Scientist: A phenylalanine juts from a helix of our target, Schizosaccharomyces pombe COP9 signalosome complex subunit 7, and all three helices of a 65-residue minibinder meet around it.

The target is: MEEKISQAIDDPNVFCFQELWIECQEVQKSQPIDSAVLRTLEIFCRGDIRDASSEWNELRFKKLRLLTLIDLANRHVGSSVSFETILVHLQLDRLPPSDPTFTVEYYIMQAMMNQILVGKINAKTQTLHVSWALERFLDSKRIDEMKYSLDRFIERCSNILFQLDAGTPSVSKSFKRASRMSSSDGIDYMVFDKRPRPDDTDFDL

The starting binder is: SKSKRKKKVLRVLKKMAKDAKKFLKVLKKGKGDEKKYEAASKMIQLAEQEPFLEEILKLVDDYEN

Computed backbone of the complex, before any changes:
């Protein structure tokens, strides 16, 4: 188990540790695991650069800064965060700026290359617009939020699909299809929820 | 052609709705692998960016002809 933990932490392609953490909690019931190894895994699972140990190699520091970046990015999905905020949160403000591996740009590009962040840099405003960032840990509250968001998304898709079909020349078939779609694709979403304003599918000419 | 664009949007929306239902099932069971949770997270963050579906509606809309 301890070797498996160290291999995962040191693997440059691994950024999710929740499954390994859960496995370790189960194994710990029957086998002792070194407390320092468990603490390190806990930090990579839920922690950030503030929790780093001075004894770690540079690769572990870099990974934890990447994990810190995606945590910050998750608070700004659909909006922007300044490079100055990123600099401070990643604790890069106390490192020599002459080393390109200690720049905000380096960590953003590394996160994008590892596919744990999707976004756009605005060099003029020195901001990162975040479209998506990896969620490292999904607790029960977040899972419930995700269920609600998916329900709402399905409902909005169904409303749009119904409106597009209602805009066809064959009104009777569109009406019958909407009834079938409602019975198979969640009519409850369409009957009682606010629909997206379609700007009218009749404009499709 | 507006008709071809409408049909393409319908196909994309149907696929997105199908995938969202699949992810909802994964979340309700509480048994998914890391990649399934990541894919669900990406779909959900699109859904949490409210303008995403409004932009799809504009693509189908007459776009200010």
């Amino acid at each position: 188990m301890e070797e498996k933990i160290s291999q995962a932490i040191d693997d440059p392609n691994v950024f999710c540790f929740q499954e390994l953490w859960i496995e370790c909690q189960e194994v710990q019931k029957s086998q002792p695991i070194d407390s320092a190894v468990l603490r390190t895994l806990e930090i990579f699972c839920r922690g950030d650069i503030r929790d780093a140990s001075s004894e770690w190699n540079e690769l572990r520091f870099k990974k934890l800064r990447l994990l810190t970046l995606i945590d910050l990015a998750n608070r700004h999905v659909g909006s922007s965060v300044s490079f100055e905020t990123i600099l401070v949160h990643l604790q890069l403000d106390r490192l020599p700026p002459s080393d390109p591996t200690f720049t905000v740009e380096y960590y953003i590009m590394q996160a994008m290359m590892n596919q744990i962040l999707v976004g756009k840099i605005n060099a003029k405003t020195q901001t990162l617009h975040v479209s998506w960032a990896l969620e490292r840990f999904l607790d029960s509250k977040r899972i419930d939020e995700m269920k609600y968001s998916l329900d709402r998304f399905i409902e909005r898709c169904s409303n749009i699909l119904f409106q597009l079909d209602a805009g066809t020349p064959s009104v009777s078939k569109s009406f019958k299809r909407a009834s079938r779609m409602s019975s198979s694709d969640g009519i409850d979403y369409m009957v009682f929820d606010k629909r997206p304003r379609p700007d009218d599918t009749d404009f499709d000419l | 052609s507006k008709s071809k664009r409408k049909k393409k949007v319908l196909r994309v929306l149907k696929k997105m709705a199908k995938d969202a239902k699949k992810f909802l099932k994964v979340l309700k069971k509480g048994k998914g692998d890391e990649k399934k949770y990541e894919a669900a997270s990406k779909m959900i963050q699109l859904a949490e960016q409210e303008p995403f579906l409004e932009e799809i509606l504009k693509l189908v809309d007459d776009y200010e002809n």

Colleague: That is target Phe153, part of a hydrophobic stripe running from Met146 to Leu164. These structures and binding effects are model predictions, and experiments might show otherwise. Each mutant is compared with the parent, the best binder so far.

Scientist: What about glutamate in place of binder Leu24, leucine in place of Gln49 and isoleucine in place of Val60?

Colleague: Together they are predicted to be very harmful. In the parent, Leu24 rests against target Lys147 and Leu150, Gln49 hydrogen-bonds to the backbone of target Ser131, and Val60 grazes target Leu164. The mutant has no reliable placement. A charge beside the stripe could be costly, but no single swap can be blamed.

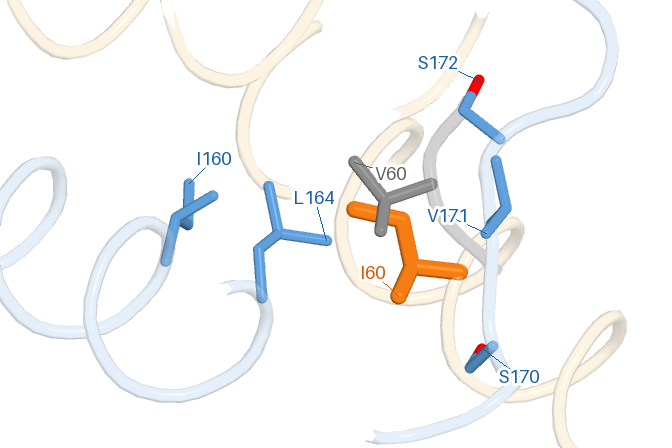
Isoleucine in place of Val60 near target Ile160 and Leu164, with the old side chain gray and overlaid on the new pose, the new one orange and target residues blue. In every panel, a dashed line is a polar contact in that particular model; the discussion ignores those that don't recur across predictions.

Scientist: And leucine in place of Lys42?

Colleague: That is predicted to be harmful. Either side chain touches target Trp132 from helix 2, and leucine also reaches target Tyr189 and Met190. However, the binder shifts and its Glu38 and Ser41 lose hold of Trp132, which may outweigh the gains.

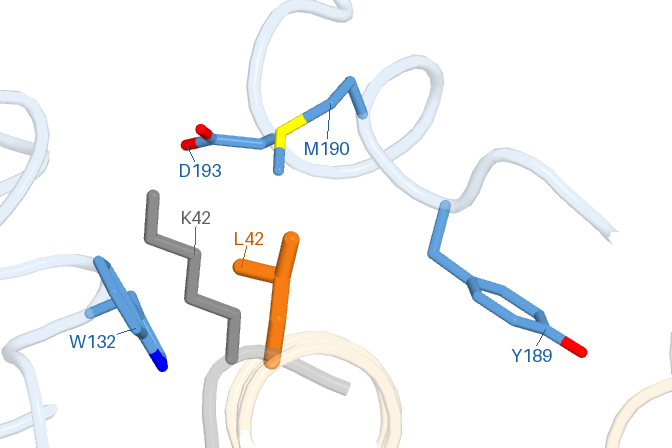
Leucine in place of Lys42, with target Trp132, Tyr189, Met190 and Asp193.

Scientist: How does threonine in place of Ile44 fare?

Colleague: It is predicted to be helpful, so Thr44 enters the parent. Isoleucine on helix 2 lies against target Met146, Ser149 and Leu150, while threonine keeps only Met146. Perhaps the smaller, more polar side chain lets the helix settle better, as binder Glu48 now nestles against target Ser149.

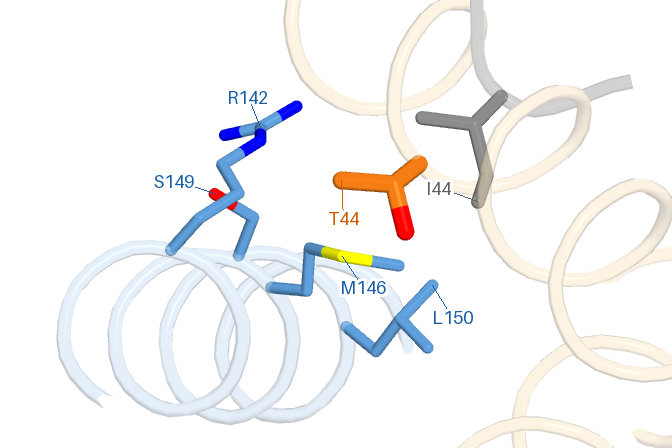
Threonine in place of Ile44, with target Arg142, Met146, Ser149 and Leu150.

Scientist: What of valine in place of Leu13, with aspartate in place of Leu53?

Colleague: The pair is predicted to be harmless but no better, so the parent stays. Valine on helix 1 keeps target Ile160 and Leu161 and adds Cys157. On helix 3, aspartate gives up target Phe153 and forms a salt bridge with Arg156. Gains and losses may cancel.

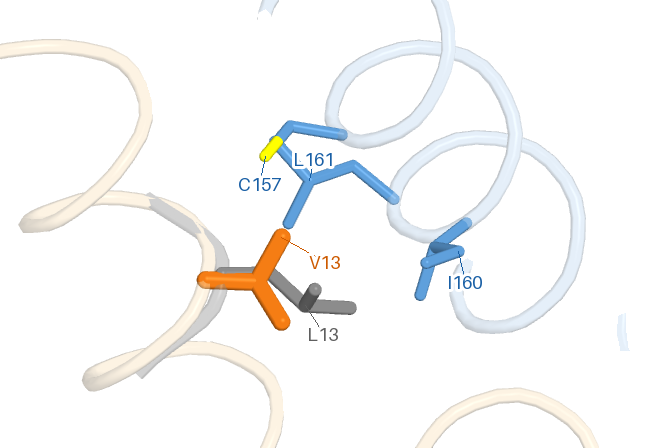
Valine in place of Leu13, overlaid on the new pose beside target Cys157, Ile160 and Leu161.

Scientist: Suppose we have tryptophan in place of both Met16 and Leu53, and leucine in place of Met43?

Colleague: The predicted effect is neutral, and none is kept. All three positions still touch target Phe153, while Trp16 adds target Asp202 and Leu205, and Trp53 adds target Ile160. This patch seems to accept other hydrophobic shapes without rewarding bulk.

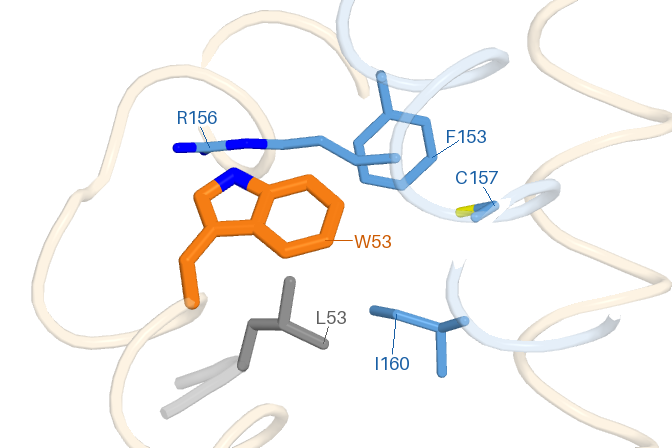
Tryptophan in place of Leu53, with target Phe153, Arg156 and Ile160.

Scientist: And serine in place of Phe23?

Colleague: Harmless, by prediction, though without benefit, so Phe23 stays. Both residues merely brush target Leu150 from helix 1, which may be why losing the ring matters little.

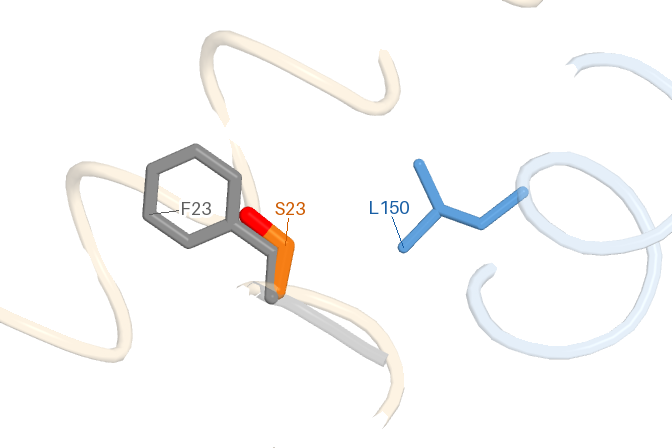
Serine in place of Phe23, overlaid on the new pose near target Leu150.

Scientist: What happens with valine in place of Arg5 and tyrosine in place of Arg11?

Colleague: They are predicted to make no real difference, and the parent stands. Neither helix 1 arginine has a lasting partner. Valine finds target Phe203, and tyrosine hydrogen-bonds to target Asp185 and touches Ile187, so new contacts alone need not improve a design.

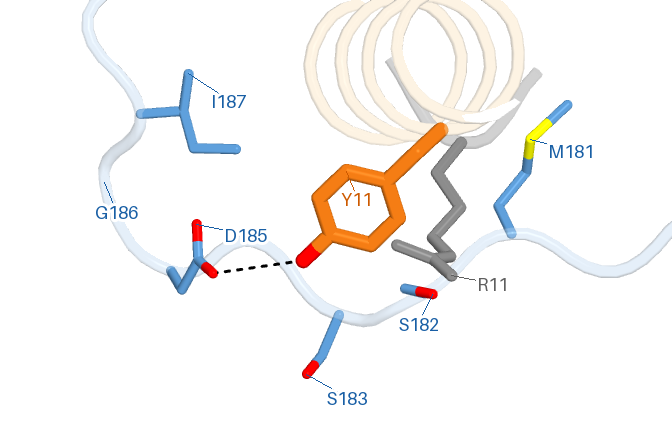
Tyrosine in place of Arg11, with target Asp185 and Ile187.

Scientist: How about tyrosine in place of Lys6 and phenylalanine in place of Leu13?

Colleague: This mutant is predicted to be harmless, with no gain to carry forward. Tyrosine leans on target Leu164 and Thr168, where lysine only skims Leu164. Phenylalanine meets target Ile160 and Leu161 just as leucine does, so the ring apparently adds little.

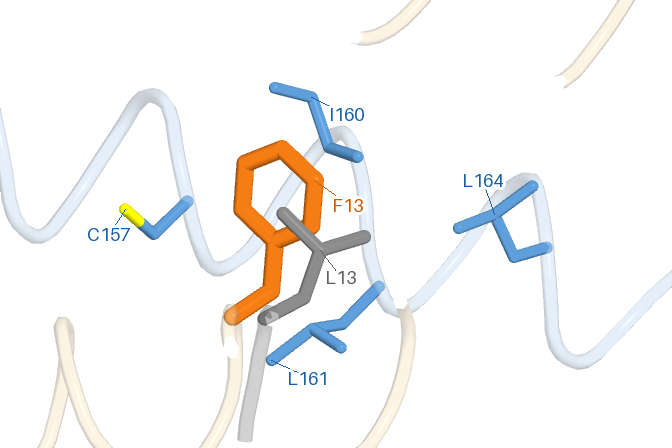
Phenylalanine in place of Leu13, with target Ile160 and Leu161.

Scientist: And lysine in place of Leu10, with aspartate in place of Phe52?

Colleague: The combination is predicted to be helpful, and both join Thr44 in the parent. Lysine keeps leucine's contact with target Leu164, adds Leu161 and forms a salt bridge with Asp165. A long carbon chain with a charged tip plausibly suits the stripe's acidic end. In the binder's loop, position 52 leaves target Tyr189 and scarcely reaches Arg156. Either swap could contribute.

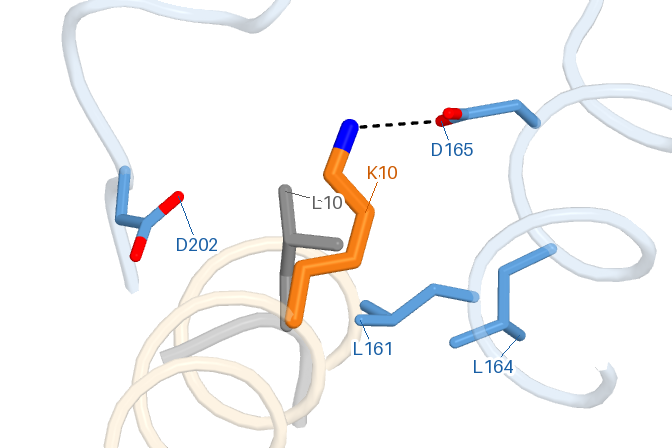
Lysine in place of Leu10, overlaid on the new pose with target Leu161, Leu164 and Asp165.

Scientist: What about histidine in place of Lys4 and glutamate in place of Gln45?

Colleague: Those are predicted to be harmful. Position 4 has no steady contact either way, so suspicion falls on 45. Glutamine hydrogen-bonds to target Asn74 and the Ala133 backbone while touching Val77 and Trp132. Glutamate, lacking the amide's hydrogen-bond donor, keeps only Val77 and sits near the like charge of target Asp188.

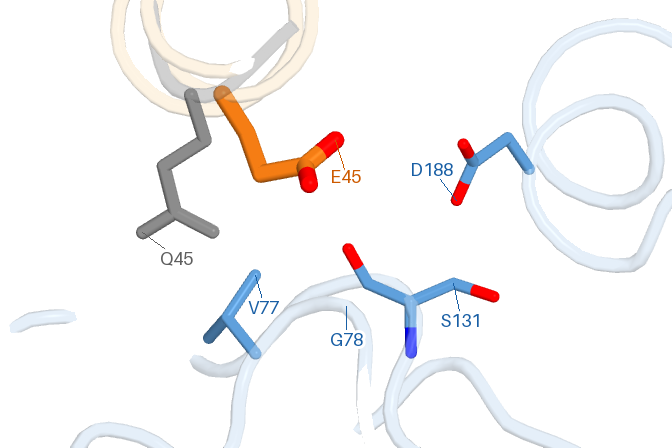
Glutamate in place of Gln45, overlaid on the new pose with target Val77 and Asp188.

Scientist: Take arginine in place of Lys10, valine in place of Leu13 and tyrosine in place of Gly32.

Colleague: The set is predicted to be neutral, leaving the parent unchanged. Arginine preserves the bridge to target Asp165 but loses Leu164, and valine adds target Cys157. Tyrosine reaches from a loop to target Gln18, Glu19 and Ile22, where glycine has no partner. Binder Glu38 and Ser41 lose target Trp132, possibly offsetting this.

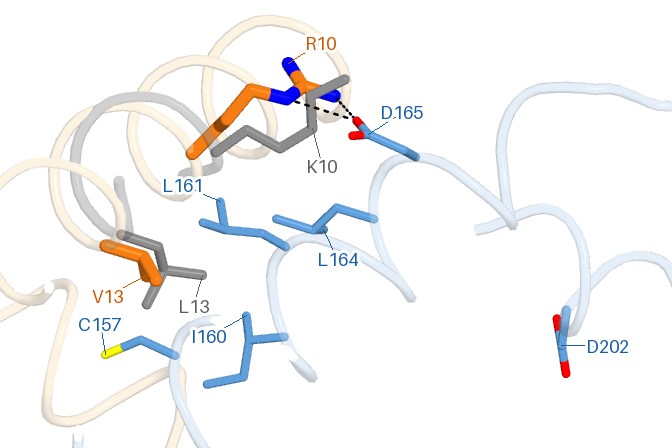
Valine in place of Leu13 and arginine in place of Lys10, with target Cys157, Leu161 and Asp165.

Scientist: And just valine in place of Leu13 with tyrosine in place of Gly32?

Colleague: Predicted to be harmless, but again the parent holds. Both make much the same contacts, with tyrosine adding a hydrogen bond to target Gln18, and the same Trp132 contacts go. So the arginine probably isn't masking a benefit.

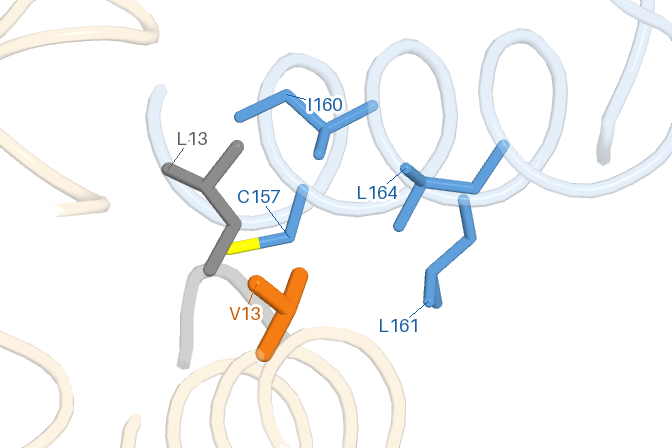
Valine in place of Leu13, with target Cys157, Ile160, Leu161 and Leu164.

Scientist: What comes of isoleucine in place of Thr44 and threonine in place of Gln49?

Colleague: That pairing is predicted to be very harmful. Position 44 still touches target Met146, but the binder sits differently, with 49 leaving target Val77 and Gly78 to hydrogen-bond with Thr201 and Asp202. Undoing a helpful swap and removing a possible anchor may both matter.

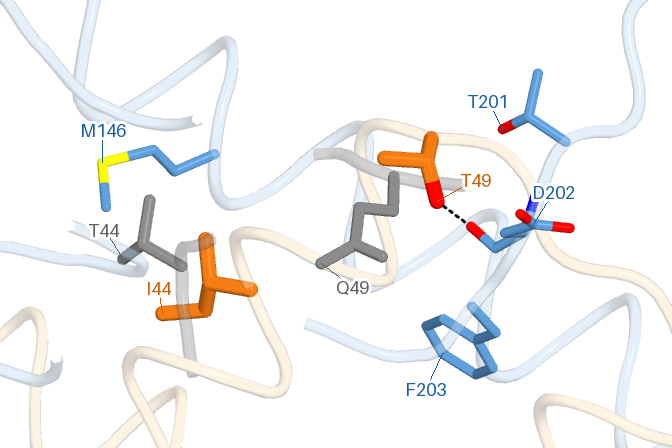
Threonine in place of Gln49 and isoleucine in place of Thr44, overlaid on the new pose with target Met146, Thr201 and Asp202.

Scientist: How about phenylalanine in place of Gln45 and serine in place of Gln49?

Colleague: They are predicted to be slightly harmful. Phenylalanine retains target Val77 and Trp132 and adds Glu135, but cannot make glutamine's hydrogen bonds. The shorter serine loses target Val77 and Gly78. The ring's packing may soften the loss.

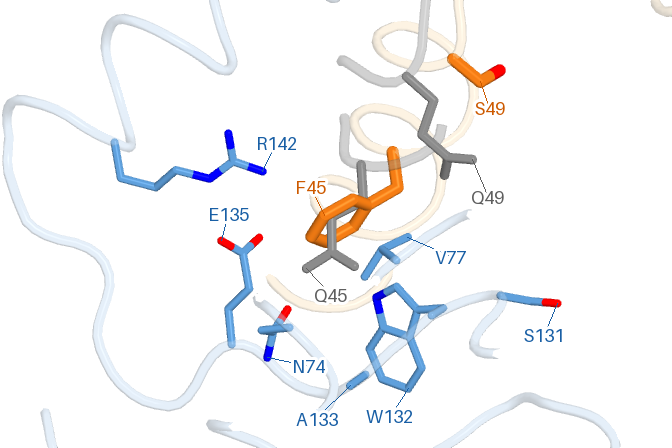
Phenylalanine in place of Gln45 and serine in place of Gln49, with target Asn74, Val77, Trp132 and Glu135.

Scientist: And valine in place of Leu13, tyrosine in place of Gly32 and alanine in place of Glu50?

Colleague: This mutant is predicted to be helpful, and all three are kept. Valine again adds target Cys157, and tyrosine meets target Gln18, Glu19 and Ile22. Since that pair alone is neutral, alanine appears to tip the balance in their company. This loop position trades a salt bridge with target Arg152 for a hydrogen bond from its own backbone to target Arg156, perhaps because a small side chain lets the loop approach.

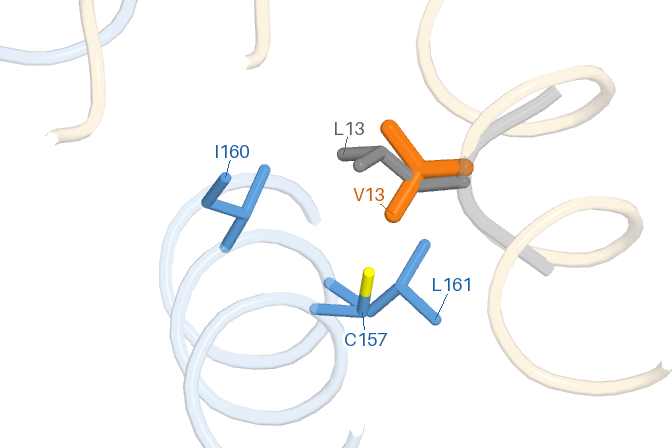
Valine in place of Leu13, overlaid on the new pose with target Cys157, Ile160 and Leu161.

Scientist: Which binder is best overall?

Colleague: That one, predicted to be far better than the start. It carries Lys10, Val13, Tyr32, Thr44, Ala50 and Asp52.

Its sequence is: SKSKRKKKVKRVVKKMAKDAKKFLKVLKKGKYDEKKYEAASKMTQLAEQAPDLEEILKLVDDYEN

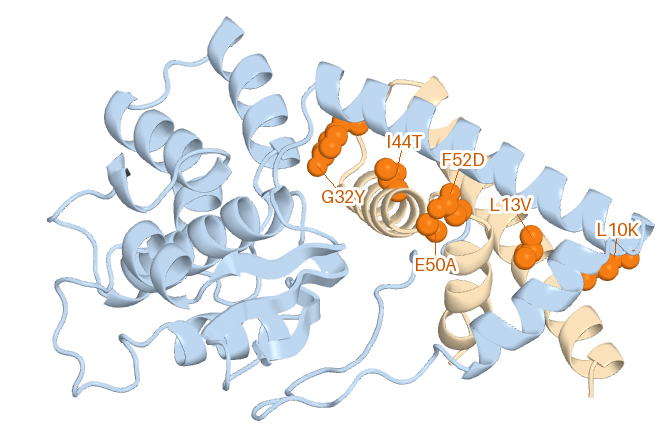
The final complex, with the target pale blue, the binder pale orange and side chains that differ from the start as orange spheres.

Scientist: So what does this target want from a binder?

Colleague: The predictions favor hydrophobic cover for its stripe, with binder Met16, Met43 and Ala47 around target Phe153, binder Leu24 and Leu27 near target Lys147, and a nonpolar residue at binder position 13, where size matters little. At the edges they favor a long positive side chain at 10 facing target Asp165, threonine over isoleucine at 44 and alanine at 50, although Lys10's benefit is seen only alongside Asp52.

They also favor glutamine at binder positions 45 and 49, hydrogen-bonding to the target backbone on either side of Trp132. Every mutant changing either fares worse, though neither is swapped alone. They argue against leucine at 42, probably against negative charge at 24 or 45, and against adding bulk merely to touch more of the target.